Substitutions in an antibody Fv modelled against Clostridium HypC

The target was HypC, a hydrogenase assembly protein from Clostridium.

Target sequence: MCLAVSGKILELKESSAVVDIGNIKMKVDISLIDEAKEGDYILIHGGFGIQKVDEEYHSFLQETIDQIYYEFEGGPNA

Starting design: VH: EVQLQQSGPELVKPGASVKMSCKASGYSDDLNMMHWVKQKPGQGLEWIGYIIIDYDIIKYNEKFKGKATLTSDKSSSTAYMELSSLTSEDSAVYYCARGAHLEYWGQGTLVTVSA VL: DIVMTQSPATLSVTPGDRVSLSCRASQSIGNNLHWYRQKSHESPRLLIKYASESVSGIPSRFSGSGSGSDFTLSINSVEPEDVGVYYCQNTHNGRFTFGSGTKLEIK

A model of the two together, with the target as the first chain:
């Protein structure tokens, strides 16, 4: 099972961008993204941006990743 | 190493449809992205479109919208292309190619449209 | 759409020659230009990505240069196995456009 994450484009370069993924900055290949702009949210897999997403979808993915973190760490409900 | 195995040659009549397959095998951590490329006999390469199999994200060359339909089967790592309303202009070798930079290519599927 | 123009259409050379193949894009595509070789009766093979980035398994005699709209594939010393058709390809904004090709022949 492949897990995609999303992030916000902070800075554009020729074929790549610096993307904020949960407060981690990563260099992502954006050659597949049509008219990428700073502030866009993109879905990322395998080091590639594969599609633009809206902020609502980004928030949903972030919540999903946070839930995985809680399950792996045993959850901080204690 | 990724290997791409395409379905065998097709001899079809004008007006019919044909559906071909491209099955990926071998280990890879890269994007599960499959392109399709047309090459008429003695001519160059023409990009048809791609599908990102795990996300069912599809993009077509405008020239092939309505002609080509891309689908996939995630469980078998197989991509499909259907060509409709065939004419002699559709006679070509059709390649599948995997990866964002078309790193791996299948052997091609020959389609011959003949009355 | 972006038109990719390759020149020359055919290039006849002697083994050992240094050759340069030209590709021009109808508008600026940054470094989103890739090179392929197709030998007779074979599938294409990726040689260079992002105008100048090397690809694993490709002999070092192949190199690429250029950016924007003018690009060059260089073969430092042509070998008999290099016979084939060379295609450039644009990928800017997810638009995958191949050039018309340059056929490389050995004299």
């Amino acid at each position: 099972m492949c897990l995609a994450v999303s992030g916000k484009i902070l800075e554009l370069k020729e074929s790549s961008a610096v993307v904020d993924i949960g407060n981690i900055k990563m260099k992502v290949d954006i050659s597949l993204i049509d008219e990428a702009k700073e502030g866009d949210y993109i879905l990322i897999h395998g080091g590639f941006g594969i599609q633009k997403v809206d902020e609502e979808y980004h928030s949903f993915l972030q919540e999903t990743i946070d839930q995985i973190y809680y399950e792996f760490e045993g959850g901080p409900n204690a | 190493e990724v290997q791409l195995q395409q379905s065998g040659p097709e001899l079809v009549k004008p007006g019919a449809s044909v559906k071909m397959s491209c099955k990926a095998s071998g280990y890879s951590d890269d994007l599960n992205m499959m392109h399709w490329v047309k090459q008429k006999p003695g001519q160059g390469l023409e990009w048809i479109g791609y599908i990102i199999i795990d996300y069912d994200i599809i993009k077509y060359n405008e020239k092939f919208k309505g002609k080509a339909t891309l689908t996939s089967d995630k469980s078998s790592s197989t991509a499909y292309m259907e060509l409709s309303s065939l004419t002699s202009e559709d006679s070509a070798v059709y390649y599948c190619a995997r990866g964002a930079h078309l790193e791996y290519w299948g052997q091609g599927t020959l389609v011959t449209v003949s009355a | 759409d972006i038109v990719m123009t390759q020149s020359p259409a055919t290039l006849s050379v002697t083994p050992g020659d240094r050759v340069s193949l030209s590709c021009r894009a109808s508008q600026s595509i940054g470094n989103n230009l890739h090179w392929y070789r197709q030998k007779s009766h074979e599938s294409p093979r990726l040689l260079i990505k992002y105008a100048s980035e090397s690809v694993s398994g490709i002999p070092s005699r192949f190199s690429g240069s250029g950016s924007g709209s003018d690009f060059t594939l260089s073969i430092n010393s042509v070998e008999p196995e290099d016979v084939g058709v060379y295609y450039c390809q644009n990928t800017h904004n997810g638009r995958f456009t191949f050039g018309s090709g340059t056929k490389l022949e050995i004299k």

The site comprised the target's strand residues D29, L43, H45, F48, I50 and Q51, and its loop residues A4, E14, S15 and S31 to E35. Numbering is sequential along each chain, rather than by an antibody scheme, and binder residues are marked heavy or light. All structures and binding outcomes here were computed, and none was measured. Each round began from the current lead, initially the starting design.

1. The first round substituted Y to I at heavy position 55 and Y to H at light position 50. The heavy tyrosine had packed against target A4, H45 and I50 and hydrogen-bonded to H45; the light one had touched S15 and hydrogen-bonded to D29. Predicted affinity hardly changed, and the lead stayed. Heavy I55 kept only its packing on H45, and light H50 grazed D29. A new backbone hydrogen bond from light N93 to target S31 may have compensated.

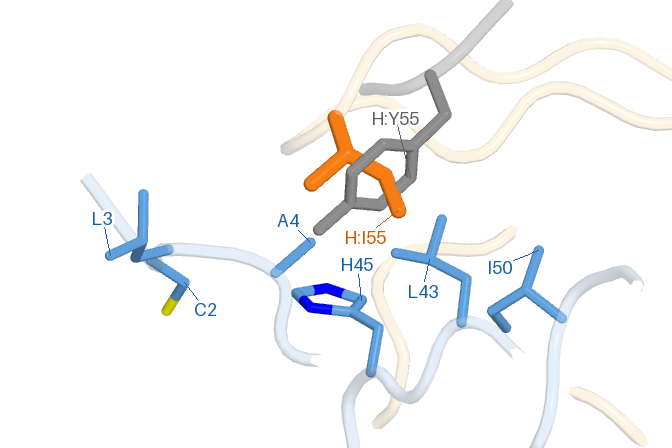
Heavy Y55I near target A4, H45 and I50, with the old side chain gray, the new one orange and target residues blue. The close-ups each come from a single predicted structure, whose polar contacts are dashed; some don't hold up in repeat predictions, and the text doesn't count them.

2. Next came M to F at heavy position 33, which had contacted target L32, and H to K at heavy position 101, which had contacted F48. The variant was a far poorer predicted binder and was dropped. It could not be placed reliably on the target. A rigid ring may have crowded L32, or a charge may have suited F48 badly.

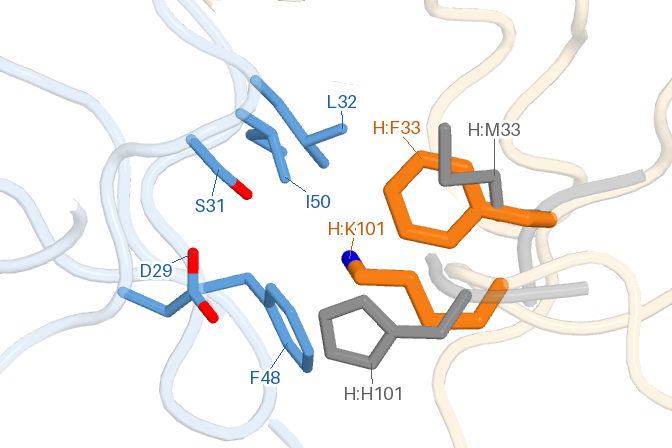
Heavy M33F and H101K near target L32 and F48.

3. Heavy L31, in CDR-H1, lay against target H45, F48 and I50 and was changed to T. Predicted affinity decreased, so leucine was retained. No dependable complex emerged, but threonine is shorter and more polar, and probably covered this largely nonpolar surface less well.

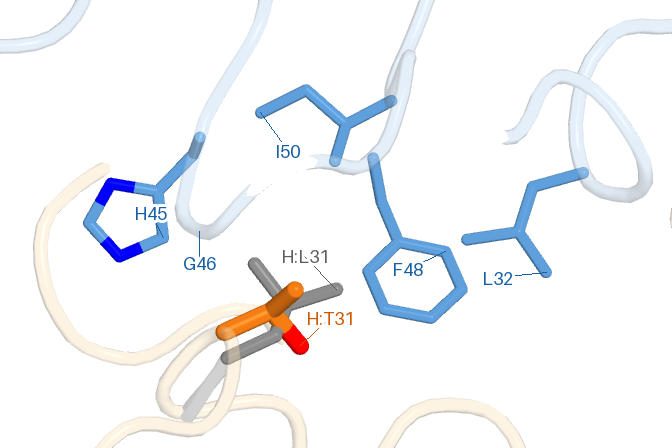
Heavy L31T near target H45, F48 and I50.

4. This round combined L to A at the same position with I to S at heavy position 57, which had rested on target I50 and Q51. The pair was predicted to be severely damaging and was discarded. The binding mode was uncertain. Both substitutions removed hydrophobic bulk around target I50, although their shares of the loss could not be separated.

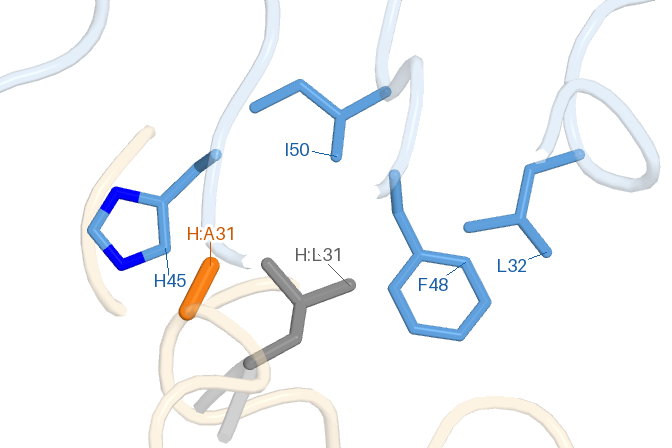
Heavy L31A, laid onto the earlier design's pose, near target H45, F48 and I50.

5. The methionine touching target L32 was substituted alone, M to W at heavy position 33. The variant was predicted to bind more weakly and was set aside. Its placement was unreliable, but together with round 2 it suggested too little room for an aromatic ring here.

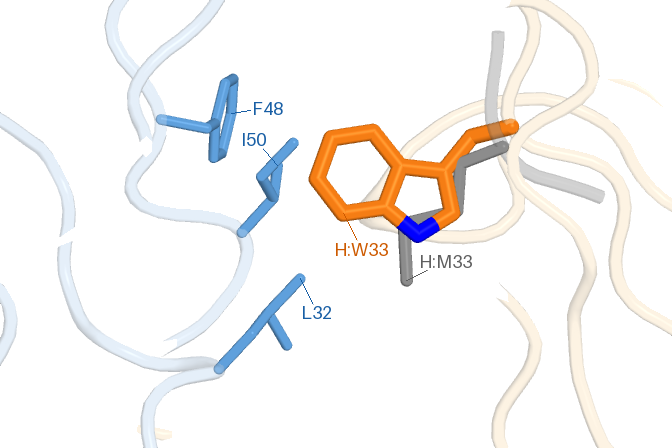
Heavy M33W near target L32, F48 and I50.

6. The substitution Y to F at heavy position 50 removed the hydroxyl from a residue that only brushed target L32. Predicted affinity fell sharply, and the tyrosine stayed. No trustworthy pose was obtained, and so slight an original contact did not explain the loss.

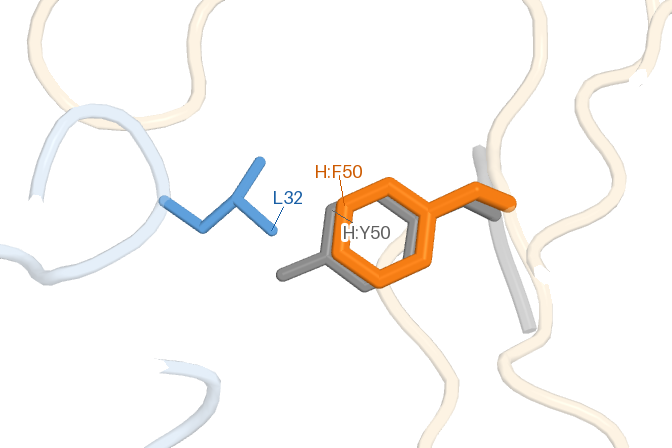
Heavy Y50F beside target L32.

7. In CDR-H3, A to P at heavy position 100 altered a residue that packed against target F48. This was predicted to be advantageous, and the variant became the current lead. Proline kept the same partner. Its ring may have offered F48 more nonpolar surface or stiffened the loop.

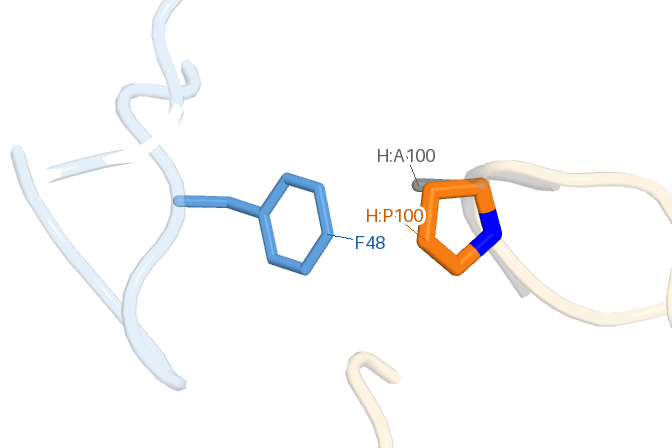
Heavy A100P beside target F48.

8. The next substitutions were I to Y at heavy position 57, which had touched target I50 and Q51, and R to A at light position 95, which had formed a salt bridge with D34. The variant was markedly inferior by the score and was rejected. Without a credible pose, the cost could not be assigned to the bulkier ring or to the missing charge.

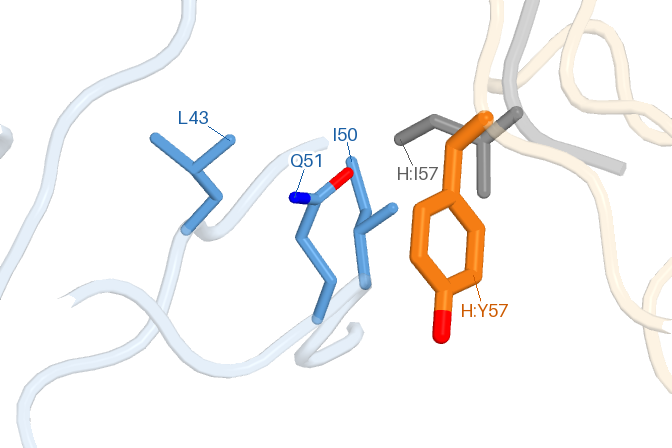
Heavy I57Y near target L43, I50 and Q51.

9. The substitution I to S at heavy position 57 was then made alone, again at the contact with target I50 and Q51. It gave a poorer predicted binder, so isoleucine remained. Serine scarcely reached either partner, which suggested a need for nonpolar bulk. Contacts also shifted elsewhere, including loss of the salt bridge between light R95 and target D34.

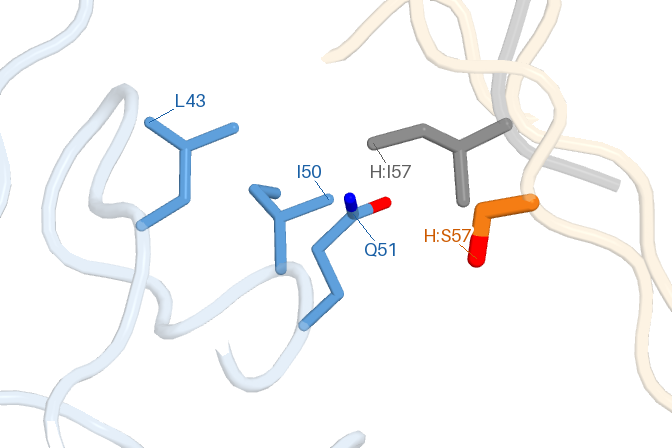
Heavy I57S near target L43, I50 and Q51.

10. This round paired P to I at heavy position 100, against target F48, with N to V at light position 31, against E14. The pair was predicted to be tolerated without gain, leaving the lead in place. Heavy I100 reached both L32 and F48, while light V31 made no lasting contact. Light S28 and G30 formed hydrogen bonds to target E14, but light Y50 lost S15 and D29, so gains and losses may have cancelled.

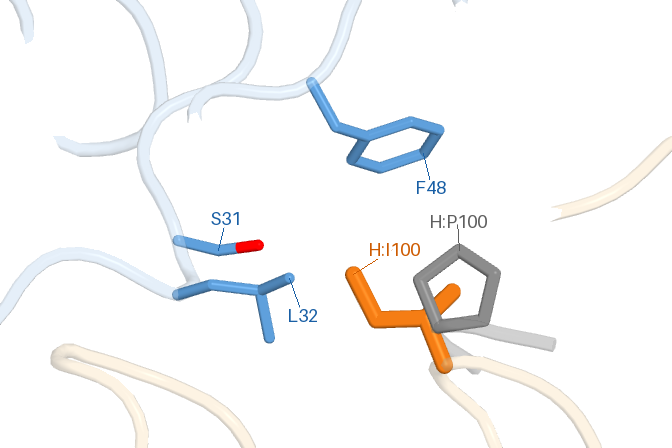
Heavy P100I near target S31, L32 and F48.

11. Two substitutions followed: M to I at heavy position 33, which packed on target L32, and H to F at heavy position 101, which by now only skimmed F48. Predicted affinity increased, and both entered the current lead. Heavy I33 kept the L32 contact, heavy Y50 settled against L32 too, and heavy F101 packed on F48. An aliphatic group beside leucine and a nonpolar ring beside phenylalanine were both plausible contributors, though neither was isolated.

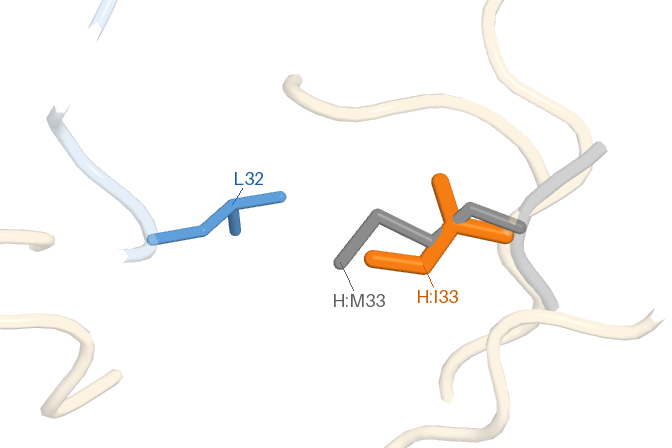
Heavy M33I beside target L32.

12. The leucine spanning target H45, F48 and I50 was shortened, L to V at heavy position 31. The variant was predicted to bind more weakly and was not kept. Valine touched only H45, and the light R95 salt bridge to target D34 disappeared. With the threonine and alanine variants, this suggested that the position needed reach as well as hydrophobicity.

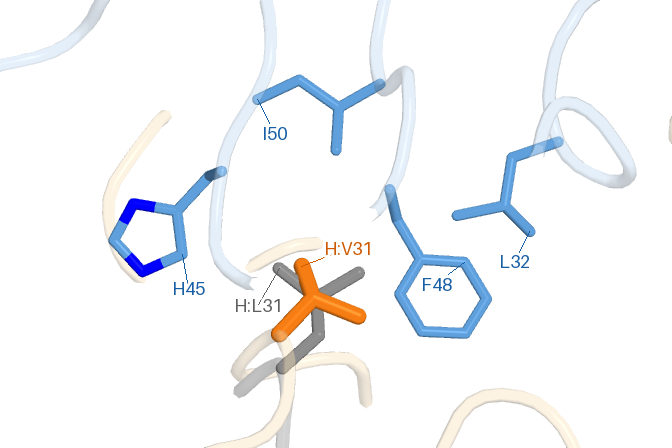
Heavy L31V near target H45, F48 and I50.

13. In CDR-L3, T to V at light position 91 accompanied H to K at light position 92. The threonine had grazed target S31, and the histidine had no persistent partner. The result was a much better predicted binder and became the current lead. Light V91 packed on S31, which light K92 touched only faintly. Light S28 and G30 gained hydrogen bonds to target E14, and light N32 replaced light Y50 against S15, while heavy L31 lost F48 and light R95 lost D34. The light chain may have seated better overall, but neither substitution could be credited alone.

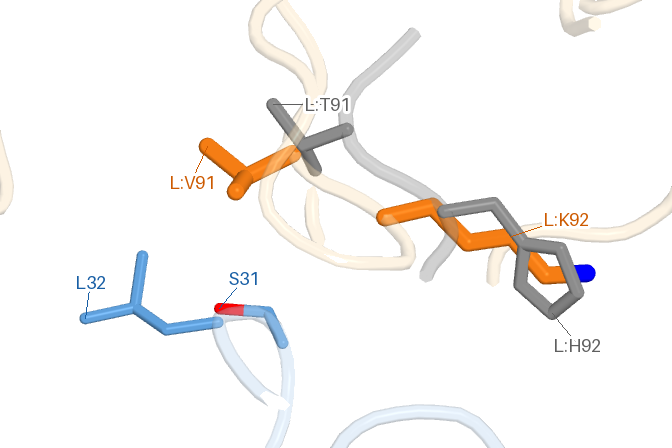
Light T91V and H92K near target S31 and L32.

14. This round made I to L at heavy position 33, against target L32, and Y to F at heavy position 55, which had packed on A4, L43, H45 and I50 and hydrogen-bonded to H45. Predicted affinity was essentially unchanged, as was the lead. Heavy L33 still met L32, and heavy F55 covered C2, A4, H45 and I50. As in round 1, the hydrogen bond to H45 appeared dispensable.

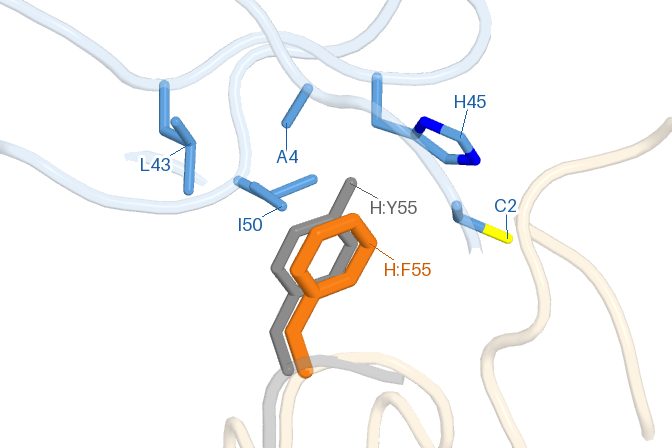
Heavy Y55F near target C2, A4, L43, H45 and I50.

15. Next were I to V at heavy position 57, against target I50 and Q51, and I to W at light position 29, marginally in contact with E14. The variant was about level by the score and was not adopted. Heavy V57 barely reached its partners, whereas light W29 packed on target E14, S15 and I30 and made a backbone hydrogen bond to S15. The added contacts may have offset the lost packing.

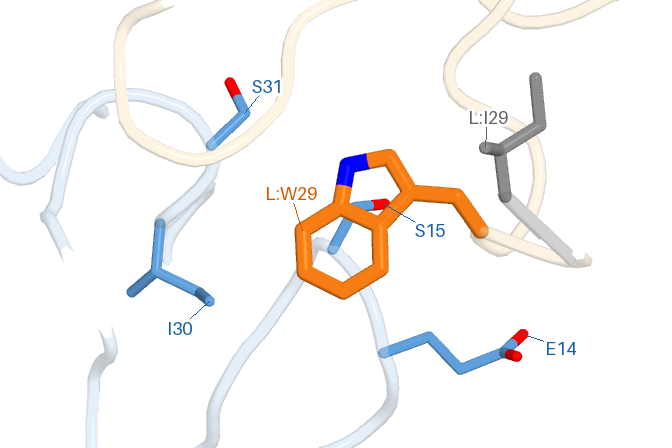
Light I29W near target E14, S15 and I30.

16. The valine against target S31 was substituted, V to W at light position 91. Predicted affinity decreased steeply, so valine stayed. Tryptophan contacted S31, L32 and F48, and heavy K59 gained a salt bridge to target D34. These extra contacts did not explain the decline; the large ring may have strained the fit.

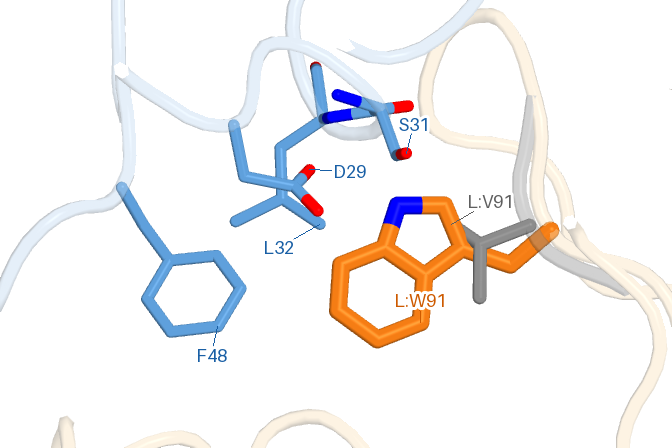
Light V91W near target S31, L32 and F48.

17. This round joined G to R at light position 30, whose backbone had hydrogen-bonded to target E14, with V back to T at light position 91, against S31. The variant was predicted to bind far more weakly and was discarded. Light R30 packed on E14 and hydrogen-bonded to the target K13 backbone, while light T91 only grazed S31. Light S28, N32 and N93 lost their links to target E14, S15 and S31, respectively. Either substitution could have unsettled the light-chain loops.

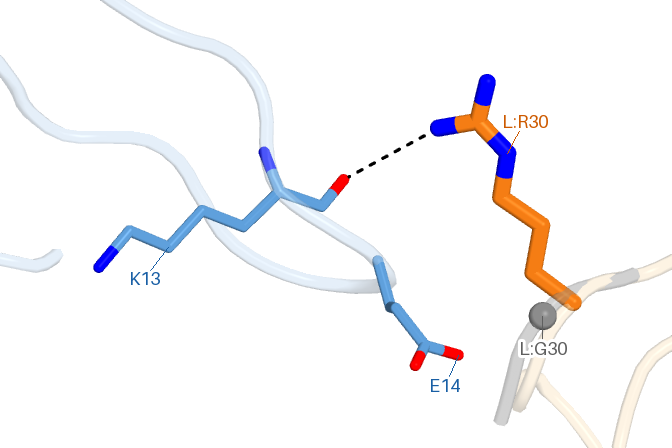
Light G30R near target K13 and E14, with the old binder laid onto the new pose.

The best design was that of round 13, carrying heavy M33I, A100P and H101F and light T91V and H92K. It was a far better predicted binder than the start, with a confidently modelled interface.

Final design: VH: EVQLQQSGPELVKPGASVKMSCKASGYSDDLNIMHWVKQKPGQGLEWIGYIIIDYDIIKYNEKFKGKATLTSDKSSSTAYMELSSLTSEDSAVYYCARGPFLEYWGQGTLVTVSA VL: DIVMTQSPATLSVTPGDRVSLSCRASQSIGNNLHWYRQKSHESPRLLIKYASESVSGIPSRFSGSGSGSDFTLSINSVEPEDVGVYYCQNVKNGRFTFGSGTKLEIK

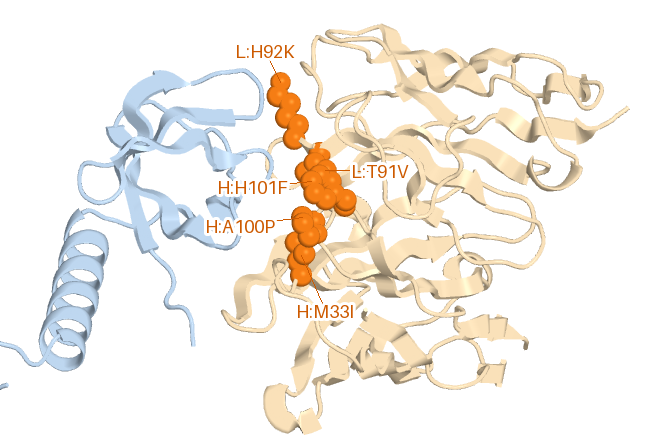
The final complex, with the target pale blue, the binder pale orange and side chains that differ from the start as orange spheres.

The predictions favored a heavy chain that covered the target's nonpolar surface with suitably sized side chains. Around target H45 and I50, these were leucine at heavy 31 and isoleucine at heavy 57, supported by heavy I52 and a more permissive hydrophobic residue at heavy 55. Target L32 suited isoleucine or leucine at heavy 33, alongside heavy Y50 and light F96. Target F48 suited proline at heavy 100 and phenylalanine at heavy 101.

On the light chain, the predictions favored V91 against target S31, paired with K92, and an arrangement that preserved hydrogen bonds from light S28 and G30 to target E14 and from the light N93 and G94 backbone to S31. They disfavored shorter residues at heavy 31, serine at heavy 57, aromatic rings at heavy 33, tryptophan at light 91 and removal of the heavy Y50 hydroxyl. Additional contacts alone did not ensure higher predicted affinity.